# A helical minibinder against an MtnX-like phosphatase

The binder covers a largely helical surface of an MtnX-like HAD-IB family phosphatase from Eubacteriales. One side of this surface mixes exposed hydrophobic side chains with lysine, arginine and glutamine. The other has small and aliphatic residues alongside a tyrosine and several charges. The 75-residue binder meets the first side mainly with helix 2 and the second with helix 3.

Target sequence: MAVALKKLDGLDNMVIVSDFDGTITDIDTNDLIYFDFGGEESRKVEKLIIQGKMGVKEGALNHFQRIHLTEERFINHIFQHARIDEGFKEFCRVVKEKGIPFVVVSGGYINTIKAFFKKEGIDDSNIEIYANRLNFTGCRIEIDFIDEDDECETGLGPCGNCKLKRLRELGRKYRNIIFIGDGVTDRCAVGEADVVFAKGALKEYCTLQGIPYIEFSSFHDILDYLLQKL

Starting binder: MTPEARAFLDEKERQIQAAADDGSLTDEELVDALTDLLLDLYESQRDAGVGPSEVRARLIAMIYILLDEIRARAQ

The two are predicted to dock like this:
């Protein structure tokens, strides 16, 4: 399955782009919150999203109409149940040392991303992050979406941070894109990347659709790939 | 997951596959059936403290392939 993938010649003029939830973390931290605090009504909303009957952006707004948590409780619950990938910290250290551009593009929330980076002692000064934001007023949660328009080229509805749009923007700046993902929202991005690392549902989707990818288990695998290109 | 919960999920998957094979469900009905199975699996795994699995990943992929096909026909 490696025949269709672009062979990179060194690391010049490239960017590494990664999803966060389920990719850098072991589980989707948004689903964790919605299912643990949103009750039967949030289950119904997630069902509609999966069925293609409601957009991800609309669903997130619906969930936070009923979910009330302080930021501390929100983050602590995530830390109790989700873990960062075992190879990710070393990956970040090496890409920073080598001057390799690294971008996180997430349909989730910068609050969670920043909290994990702080908890794990990851210097993120060189990491560009595109994510939505949660604004906490006591227990009330409001969402600040990074994308203002509601256009969705793939037709399954707006998600608040279009990965297809972000990769196209990065493709105008960098010659080569490595994309790292795990979920079905990542399927929108795979056509815009020169090298795709996939696990989880993205891997299954790519296999079934005949889309070339490199399977990975941890960021150690991705780091091994990069070091072979040096 | 208990053996009883696993047997239940295996039977549901078999029933959905049989209905898909004989054409008794539309693509939209298949999405609905697979979504119900996925959510039942998620709850069972969460209750048991088990993380994501390849079965869950496969169900999600199948659902979105069907959704993409449904969308393509509507254009």
């Amino acid at each position: 399955m490696a025949v269709a993938l672009k062979k990179l010649d060194g690391l010049d003029n490239m960017v590494i782009v990664s999803d966060f939830d389920g990719t850098i973390t072991d589980i989707d931290t948004n689903d964790l919150i919605y299912f643990d605090f949103g009750g039967e009504e949030s289950r119904k909303v997630e069902k509609l999203i999966i069925q293609g009957k409601m957009g991800v952006k609309e669903g997130a707004l619906n969930h936070f109409q009923r979910i009330h948590l302080t930021e501390e409780r929100f983050i602590n619950h995530i830390f109790q149940h989700a873990r960062i990938d075992e190879g990710f910290k070393e990956f970040c250290r090496v890409v920073k040392e080598k001057g390799i551009p690294f971008v996180v593009v997430s349909g989730g929330y910068i609050n969670t991303i920043k909290a994990f980076f702080k908890k794990e002692g990851i210097d993120d000064s060189n990491i560009e992050i595109y994510a939505n934001r949660l604004n906490f007023t006591g227990c009330r949660i409001e969402i600040d979406f990074i994308d203002e328009d509601d256009e969705c080229e793939t037709g399954l509805g707006p998600c608040g941070n279009c990965k297809l749009k972000r990769l196209r923007e990065l493709g105008r700046k960098y010659r080569n894109i490595i994309f790292i993902g795990d979920g079905v929202t990542d399927r929108c991005a795979v056509g815009e990347a020169d090298v795709v690392f996939a696990k989880g549902a993205l891997k299954e989707y790519c296999t079934l659709q005949g889309i070339p990818y490199i399977e990975f288990s941890s960021f150690h695998d991705i780091l091994d790939y990069l070091l072979q290109k040096l | 997951m208990t053996p009883e919960a696993r047997a239940f999920l295996d039977e549901k998957e078999r029933q959905i596959q049989a209905a898909a094979d004989d054409g008794s469900l539309t693509d939209e009905e298949l999405v609905d059936a697979l979504t119900d199975l996925l959510l039942d699996l998620y709850e069972s795994q969460r209750d048991a403290g088990v993380g994501p699995s390849e079965v869950r990943a496969r169900l999600i992929a199948m659902i979105y392939i069907l959704l993409d096909e449904i969308r393509a026909r509507a254009q």

All structures and binding outcomes here are predicted by computation, and none is an experimental finding. Each round is built on, and compared with, the parent sequence, meaning the best design up to that point.

## Helix 2 beside target K47, I50 and Q51

Round 1 makes V31→D/L38→A in the binder, where V31 rests against target Q51 and L38 against target I50. The pair scores above the starting design and becomes the parent sequence. Binder D31 now hydrogen-bonds to Q51, and A38 still reaches I50. Binder D32 switches its salt bridge from target K53 to K47, and binder L39 gains contact with target E46 and I50. A carboxylate plausibly suits the glutamine amide better than valine does, but neither substitution is tested alone.

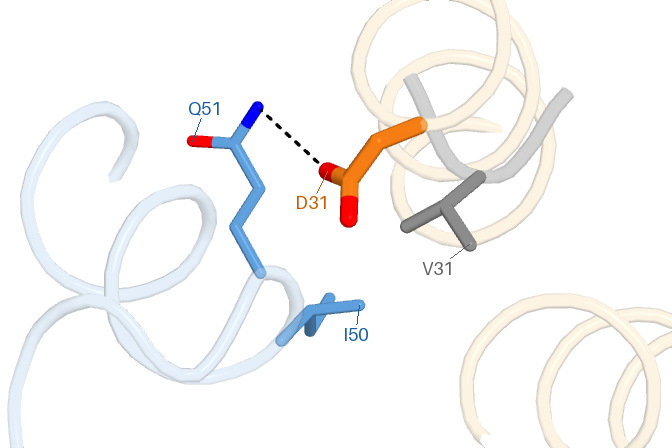
V31→D beside target I50 and Q51, with the old side chain in gray, the new one in orange and target residues in blue. The close-ups each come from a single predicted structure, whose polar contacts are dashed; the description keeps to bonds found in a majority of the models.

Round 2 applies T35→A to a threonine that touches target K47, I50 and Q51. The variant scores above the parent sequence and is carried forward. A35 keeps K47 and Q51, while binder L67 picks up I50 and binder E54 forms a salt bridge with target K203. Alanine favors a helix more than threonine does, and its small size may let helix 2 settle closer.

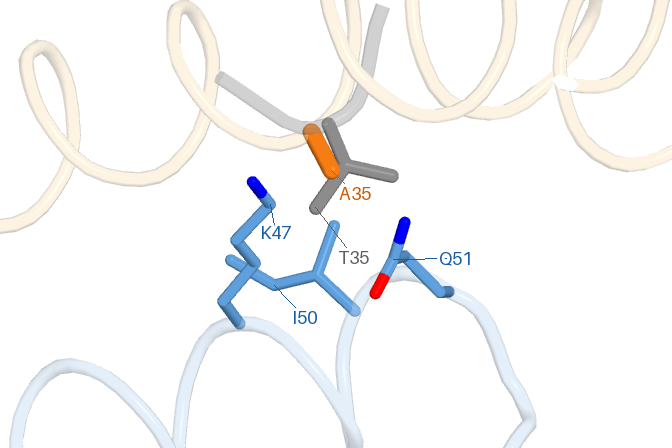
T35→A with target K47, I50 and Q51.

In round 3, A35→E replaces that alanine, which lies against target K47 and Q51. The result falls far below the parent sequence. Glutamate touches only Q51 and forms no salt bridge with the nearby lysines. Binder D31 loses its hydrogen bond, and binder I60 and Y64 lose target V184 and I50, respectively. A long, charged side chain probably fits poorly here and disturbs both helices.

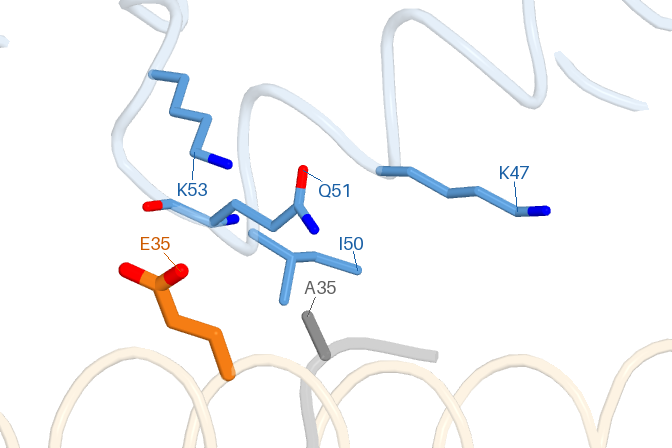
A35→E with target K47, I50, Q51 and K53.

Round 4 combines D32→N/A35→D. Binder D32 has a salt bridge to target K47, and A35 touches K47 and Q51. This design scores far below the parent sequence. N32 has no lasting partner, D35 touches K47 without an ionic pair, and binder D36 loses its own bridge to that lysine. Removing the charge at 32 and crowding 35 may both contribute.

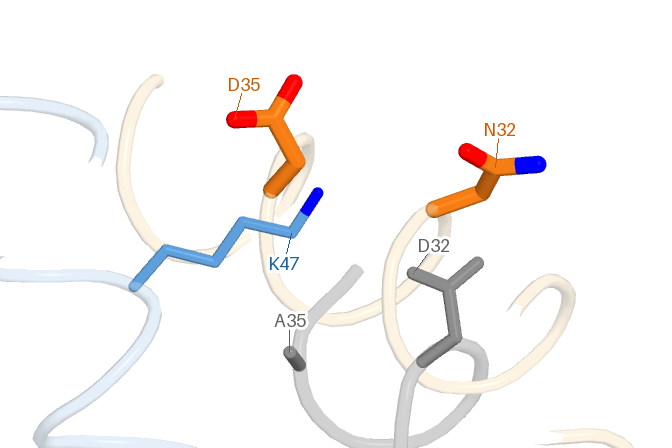
D32→N/A35→D near target K47, with the old binder overlaid on the new pose.

## Helix 1, away from the target

Round 5 tests Q17→E at a binder position with no persistent target contact. It scores above the parent sequence, so E17 is kept. The glutamate does not engage the target either, but the loop after helix 2 gains contacts: binder Q45 meets target D28, and binder R46 touches target I27 and hydrogen-bonds to target H81. Any effect is presumably indirect, and the contacts do not show how it arises.

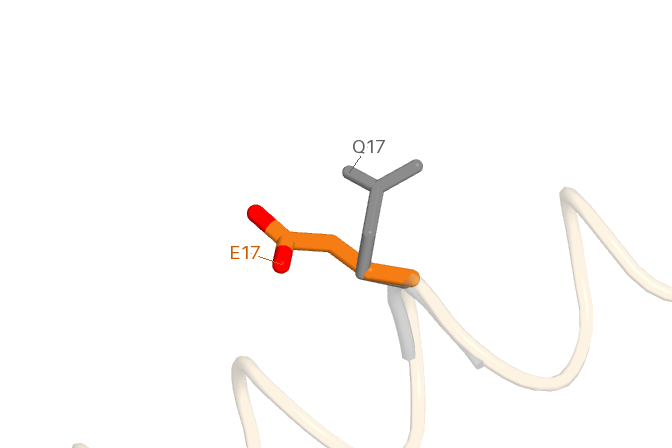
Q17→E, with no target residue near enough to be drawn.

## Helix 3 over target V184, A201 and E204

The substitution in round 6 is A61→G, at an alanine that sits against target E204 and Y205. The score is about level with the parent sequence, which stays unchanged. Glycine only grazes target A201, E204, Y205 and L208. Binder Y64 and D68 gain contacts with Y205, which may offset the missing methyl group, while binder I60 loses target V184.

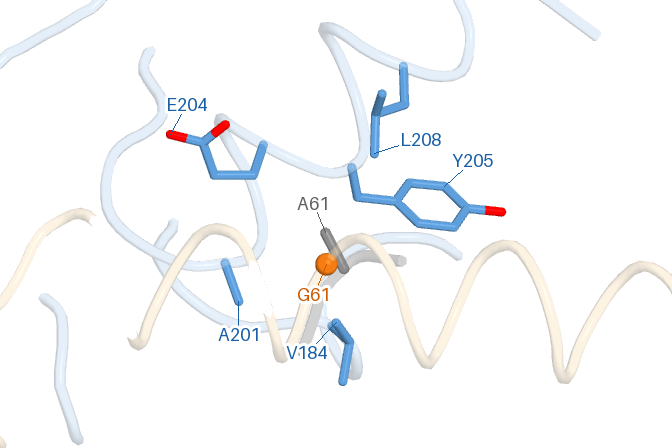
A61→G with target V184, A201, E204, Y205 and L208.

Round 7 introduces I60→Y/A61→M. Binder I60 lies on target V184 and A201, next to A61 on E204 and Y205. Together they score below the parent sequence. Y60 keeps both partners and M61 adds target R187 and A201, but binder Y42, Q45 and R46 lose target I50, D28 and H81, respectively. The combined bulk may shift the binder, although the two effects cannot be separated.

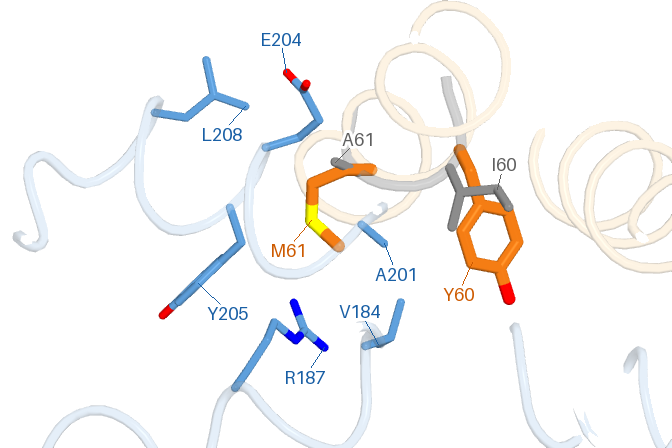
I60→Y/A61→M with target V184, R187, A201, E204, Y205 and L208.

Round 8 makes I60→M alone, again changing the side chain over target V184 and A201. Far below the parent sequence is where this one scores. Methionine retains only A201, and binder D36 loses some contact with target K47. Compact isoleucine may fit this patch better than a flexible chain. Losing V184 is unlikely to be the whole explanation, since round 6 loses it at no evident cost.

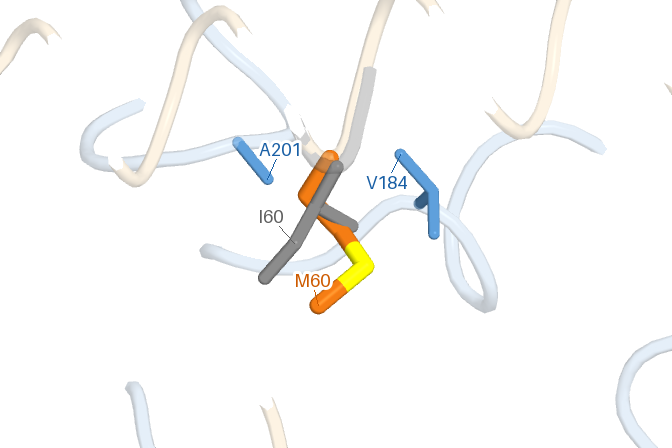
I60→M with target V184 and A201.

In round 9, R58→K exchanges a binder arginine that leans on target E204. It scores about the same as the parent sequence and is not adopted. Lysine keeps the contact, suggesting that either long, positive side chain serves beside this glutamate.

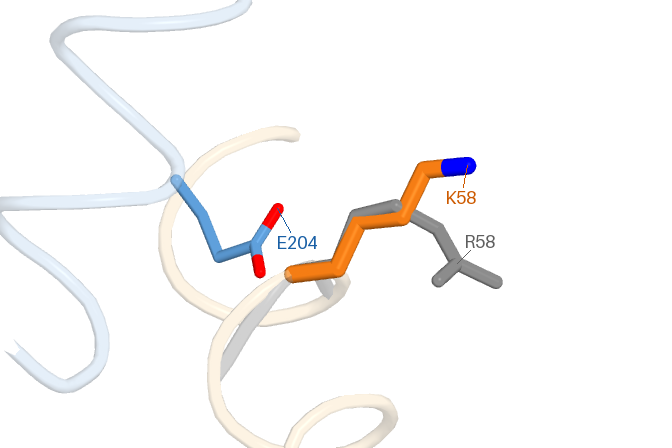
R58→K with target E204.

## The binder loop and the start of helix 3

Round 10 tries Q45→M in the loop. Binder Q45 touches target I27 and D28 and hydrogen-bonds to the D28 backbone. The variant comes in below the parent sequence. Methionine holds no stable contact, and binder E54 loses its bridge to target K203. Although similar in length, methionine lacks the amide that probably anchors this loop.

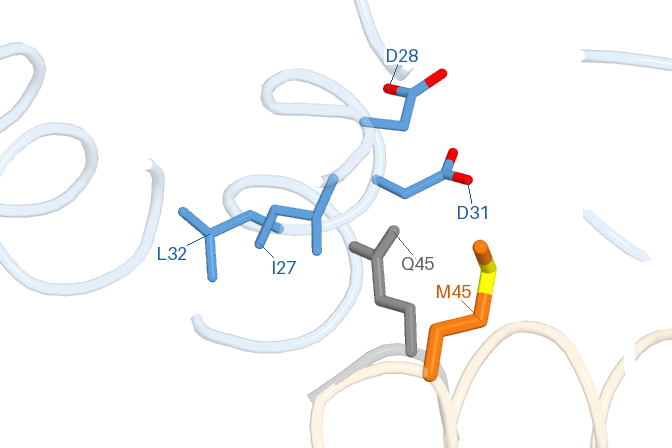
Q45→M with target I27, D28, D31 and L32.

Round 11 places A57→F where the binder's alanine meets target G200. This scores below the parent sequence. The ring touches both G200 and target A201, but binder Q45 loses I27 and D28, including its hydrogen bond. Target glycine allows a close approach, so a large side chain opposite it may lever the binder away.

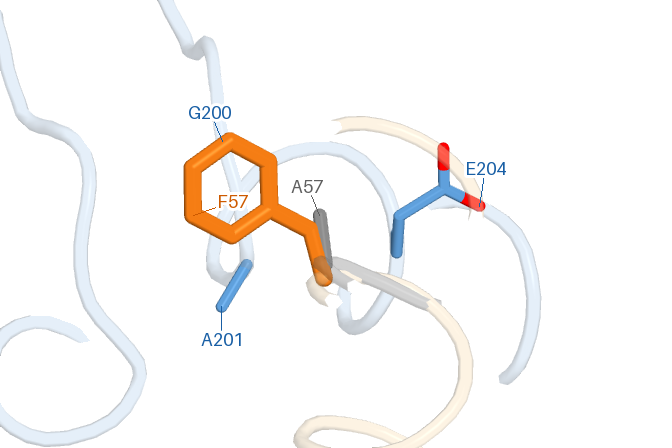
A57→F with target G200, A201 and E204.

With R58→I, round 12 returns to the arginine against target E204. The score drops below that of the parent sequence. Isoleucine still touches E204, but the bridge from binder E54 to target K203 disappears, as does some contact between binder Q45 and target D28. Since lysine is tolerated, the likely cause is the loss of a long, positive side chain beside an acid.

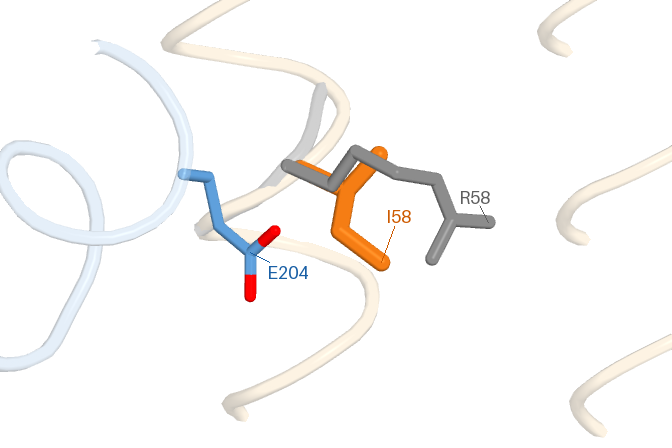
R58→I with target E204.

Round 13 makes A57→T at the alanine facing target G200. It scores far below the parent sequence. Threonine adds target A201, while binder Q45 loses some contact with D28 and binder E54 loses its K203 bridge. Size alone cannot account for this, because phenylalanine costs less. Threonine's branching next to the backbone may suit a tight helical position especially badly.

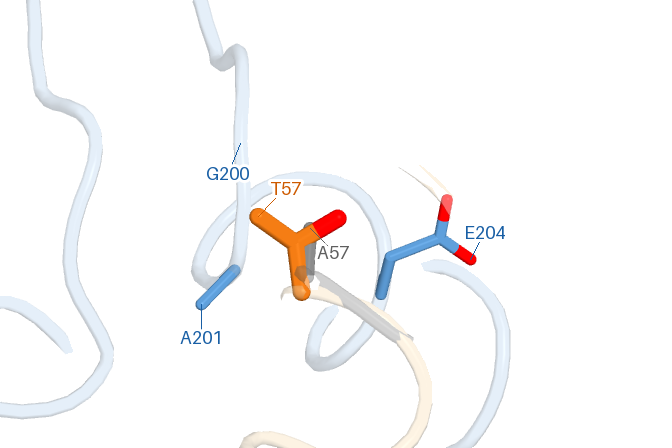
A57→T with target G200, A201 and E204.

Round 14 substitutes Q45→V, replacing the glutamine that touches target I27 and bonds to the D28 backbone. The design lands far below the parent sequence. Valine reaches only I27, and neighboring binder R46 loses I27 and its hydrogen bond to target H81. Like methionine, valine cannot form the side-chain hydrogen bond, and its short, branched shape may further unsettle the loop.

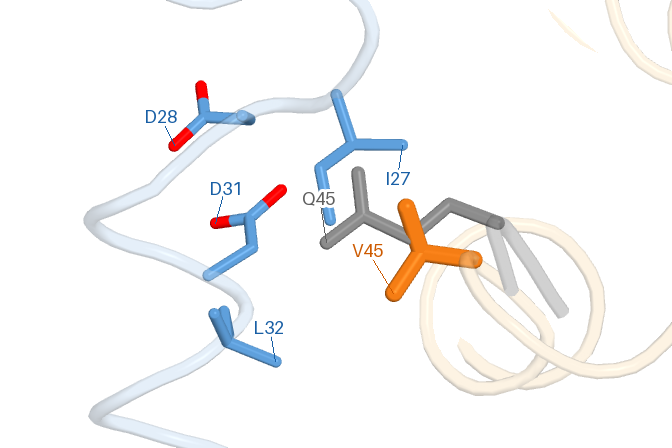
Q45→V with target I27, D28, D31 and L32.

## Positions along both contact helices

Round 15 pairs L39→K/A61→L. Binder L39 nestles among target F35, R43 and I50, and A61 meets target E204 and Y205. The pair scores far below the parent sequence. The complex cannot be modelled reliably, so no new contacts can be assigned. Lysine would put a positive charge into a hydrophobic contact near target R43 and K47, and leucine could crowd position 61. Either or both may be responsible.

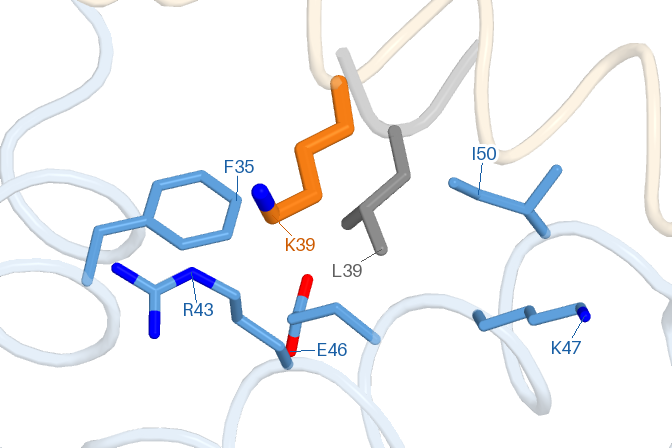
L39→K with target F35, R43, E46, K47 and I50, the variant overlaid on the earlier design's pose.

Round 16 makes E43→Q/E54→D. Binder E43 touches target F35 and forms a salt bridge with target R43. Binder E54 pairs with target K203 but lies near the acidic target residues E204 and E215. The variant scores roughly level with the parent sequence, which is retained. Q43 keeps F35 and hydrogen-bonds to R43, while D54 keeps the K203 bridge and is no longer close to E215. Both positions seem to accept conservative changes, though opposing effects could be cancelling.

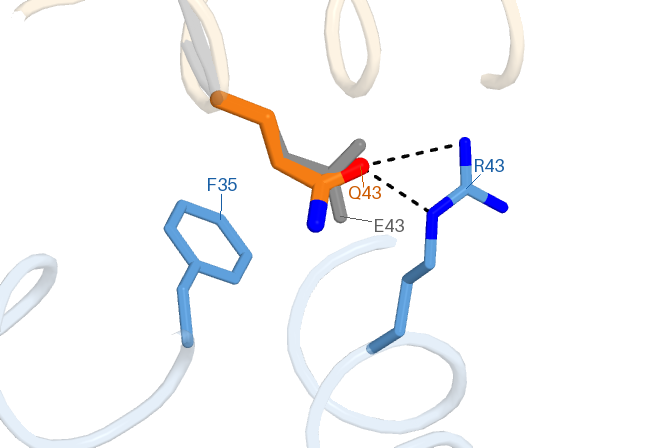
E43→Q with target F35 and R43.

## What this surface asks of a binder

The best design is the one from round 5, carrying Q17→E/V31→D/T35→A/L38→A. It scores far above the starting binder, and its interface is predicted with confidence.

Final binder: MTPEARAFLDEKERQIEAAADDGSLTDEELDDALADLALDLYESQRDAGVGPSEVRARLIAMIYILLDEIRARAQ

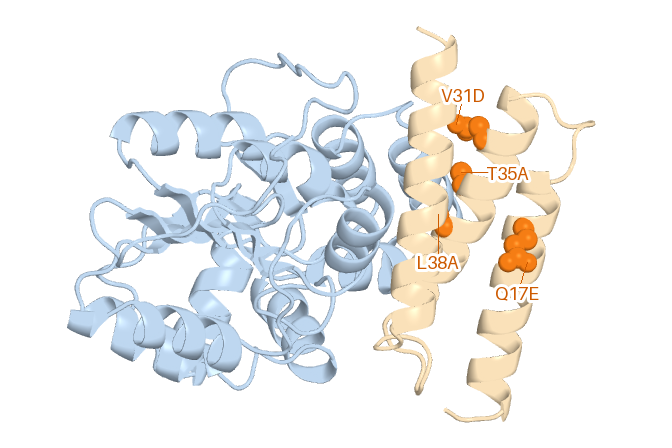
The final complex, with the target in pale blue, the binder in pale orange and side chains that differ from the start as orange spheres.

On helix 2, the predictions favor alanine at binder position 35, aspartates at 32 and 36 for target K47, and hydrophobic L39 and Y42 over target F35 and I50. Binder D31 and A38 are favored as a pair. In the loop, the models prefer Q45, whose amide reaches the target D28 backbone, with R46 beside it bridging to target D36.

On helix 3, they favor alanine at 57, isoleucine at 60, alanine or glycine at 61, and arginine or lysine at 58. Binder Y64, I65, L67 and D68 also carry the modelled interface, the last through a salt bridge to target R187, but none of them is varied. Away from the target, E17 is preferred for reasons that remain unclear.

The predictions argue against acids at binder position 35, hydrophobic replacements at 45 or 58, methionine at 60, and bulky or branched residues at 57. Larger residues at 61 and lysine at 39 fare poorly too, though only in combinations. Where the binder lies close to this target, enlarging a side chain tends to cost predicted contacts elsewhere.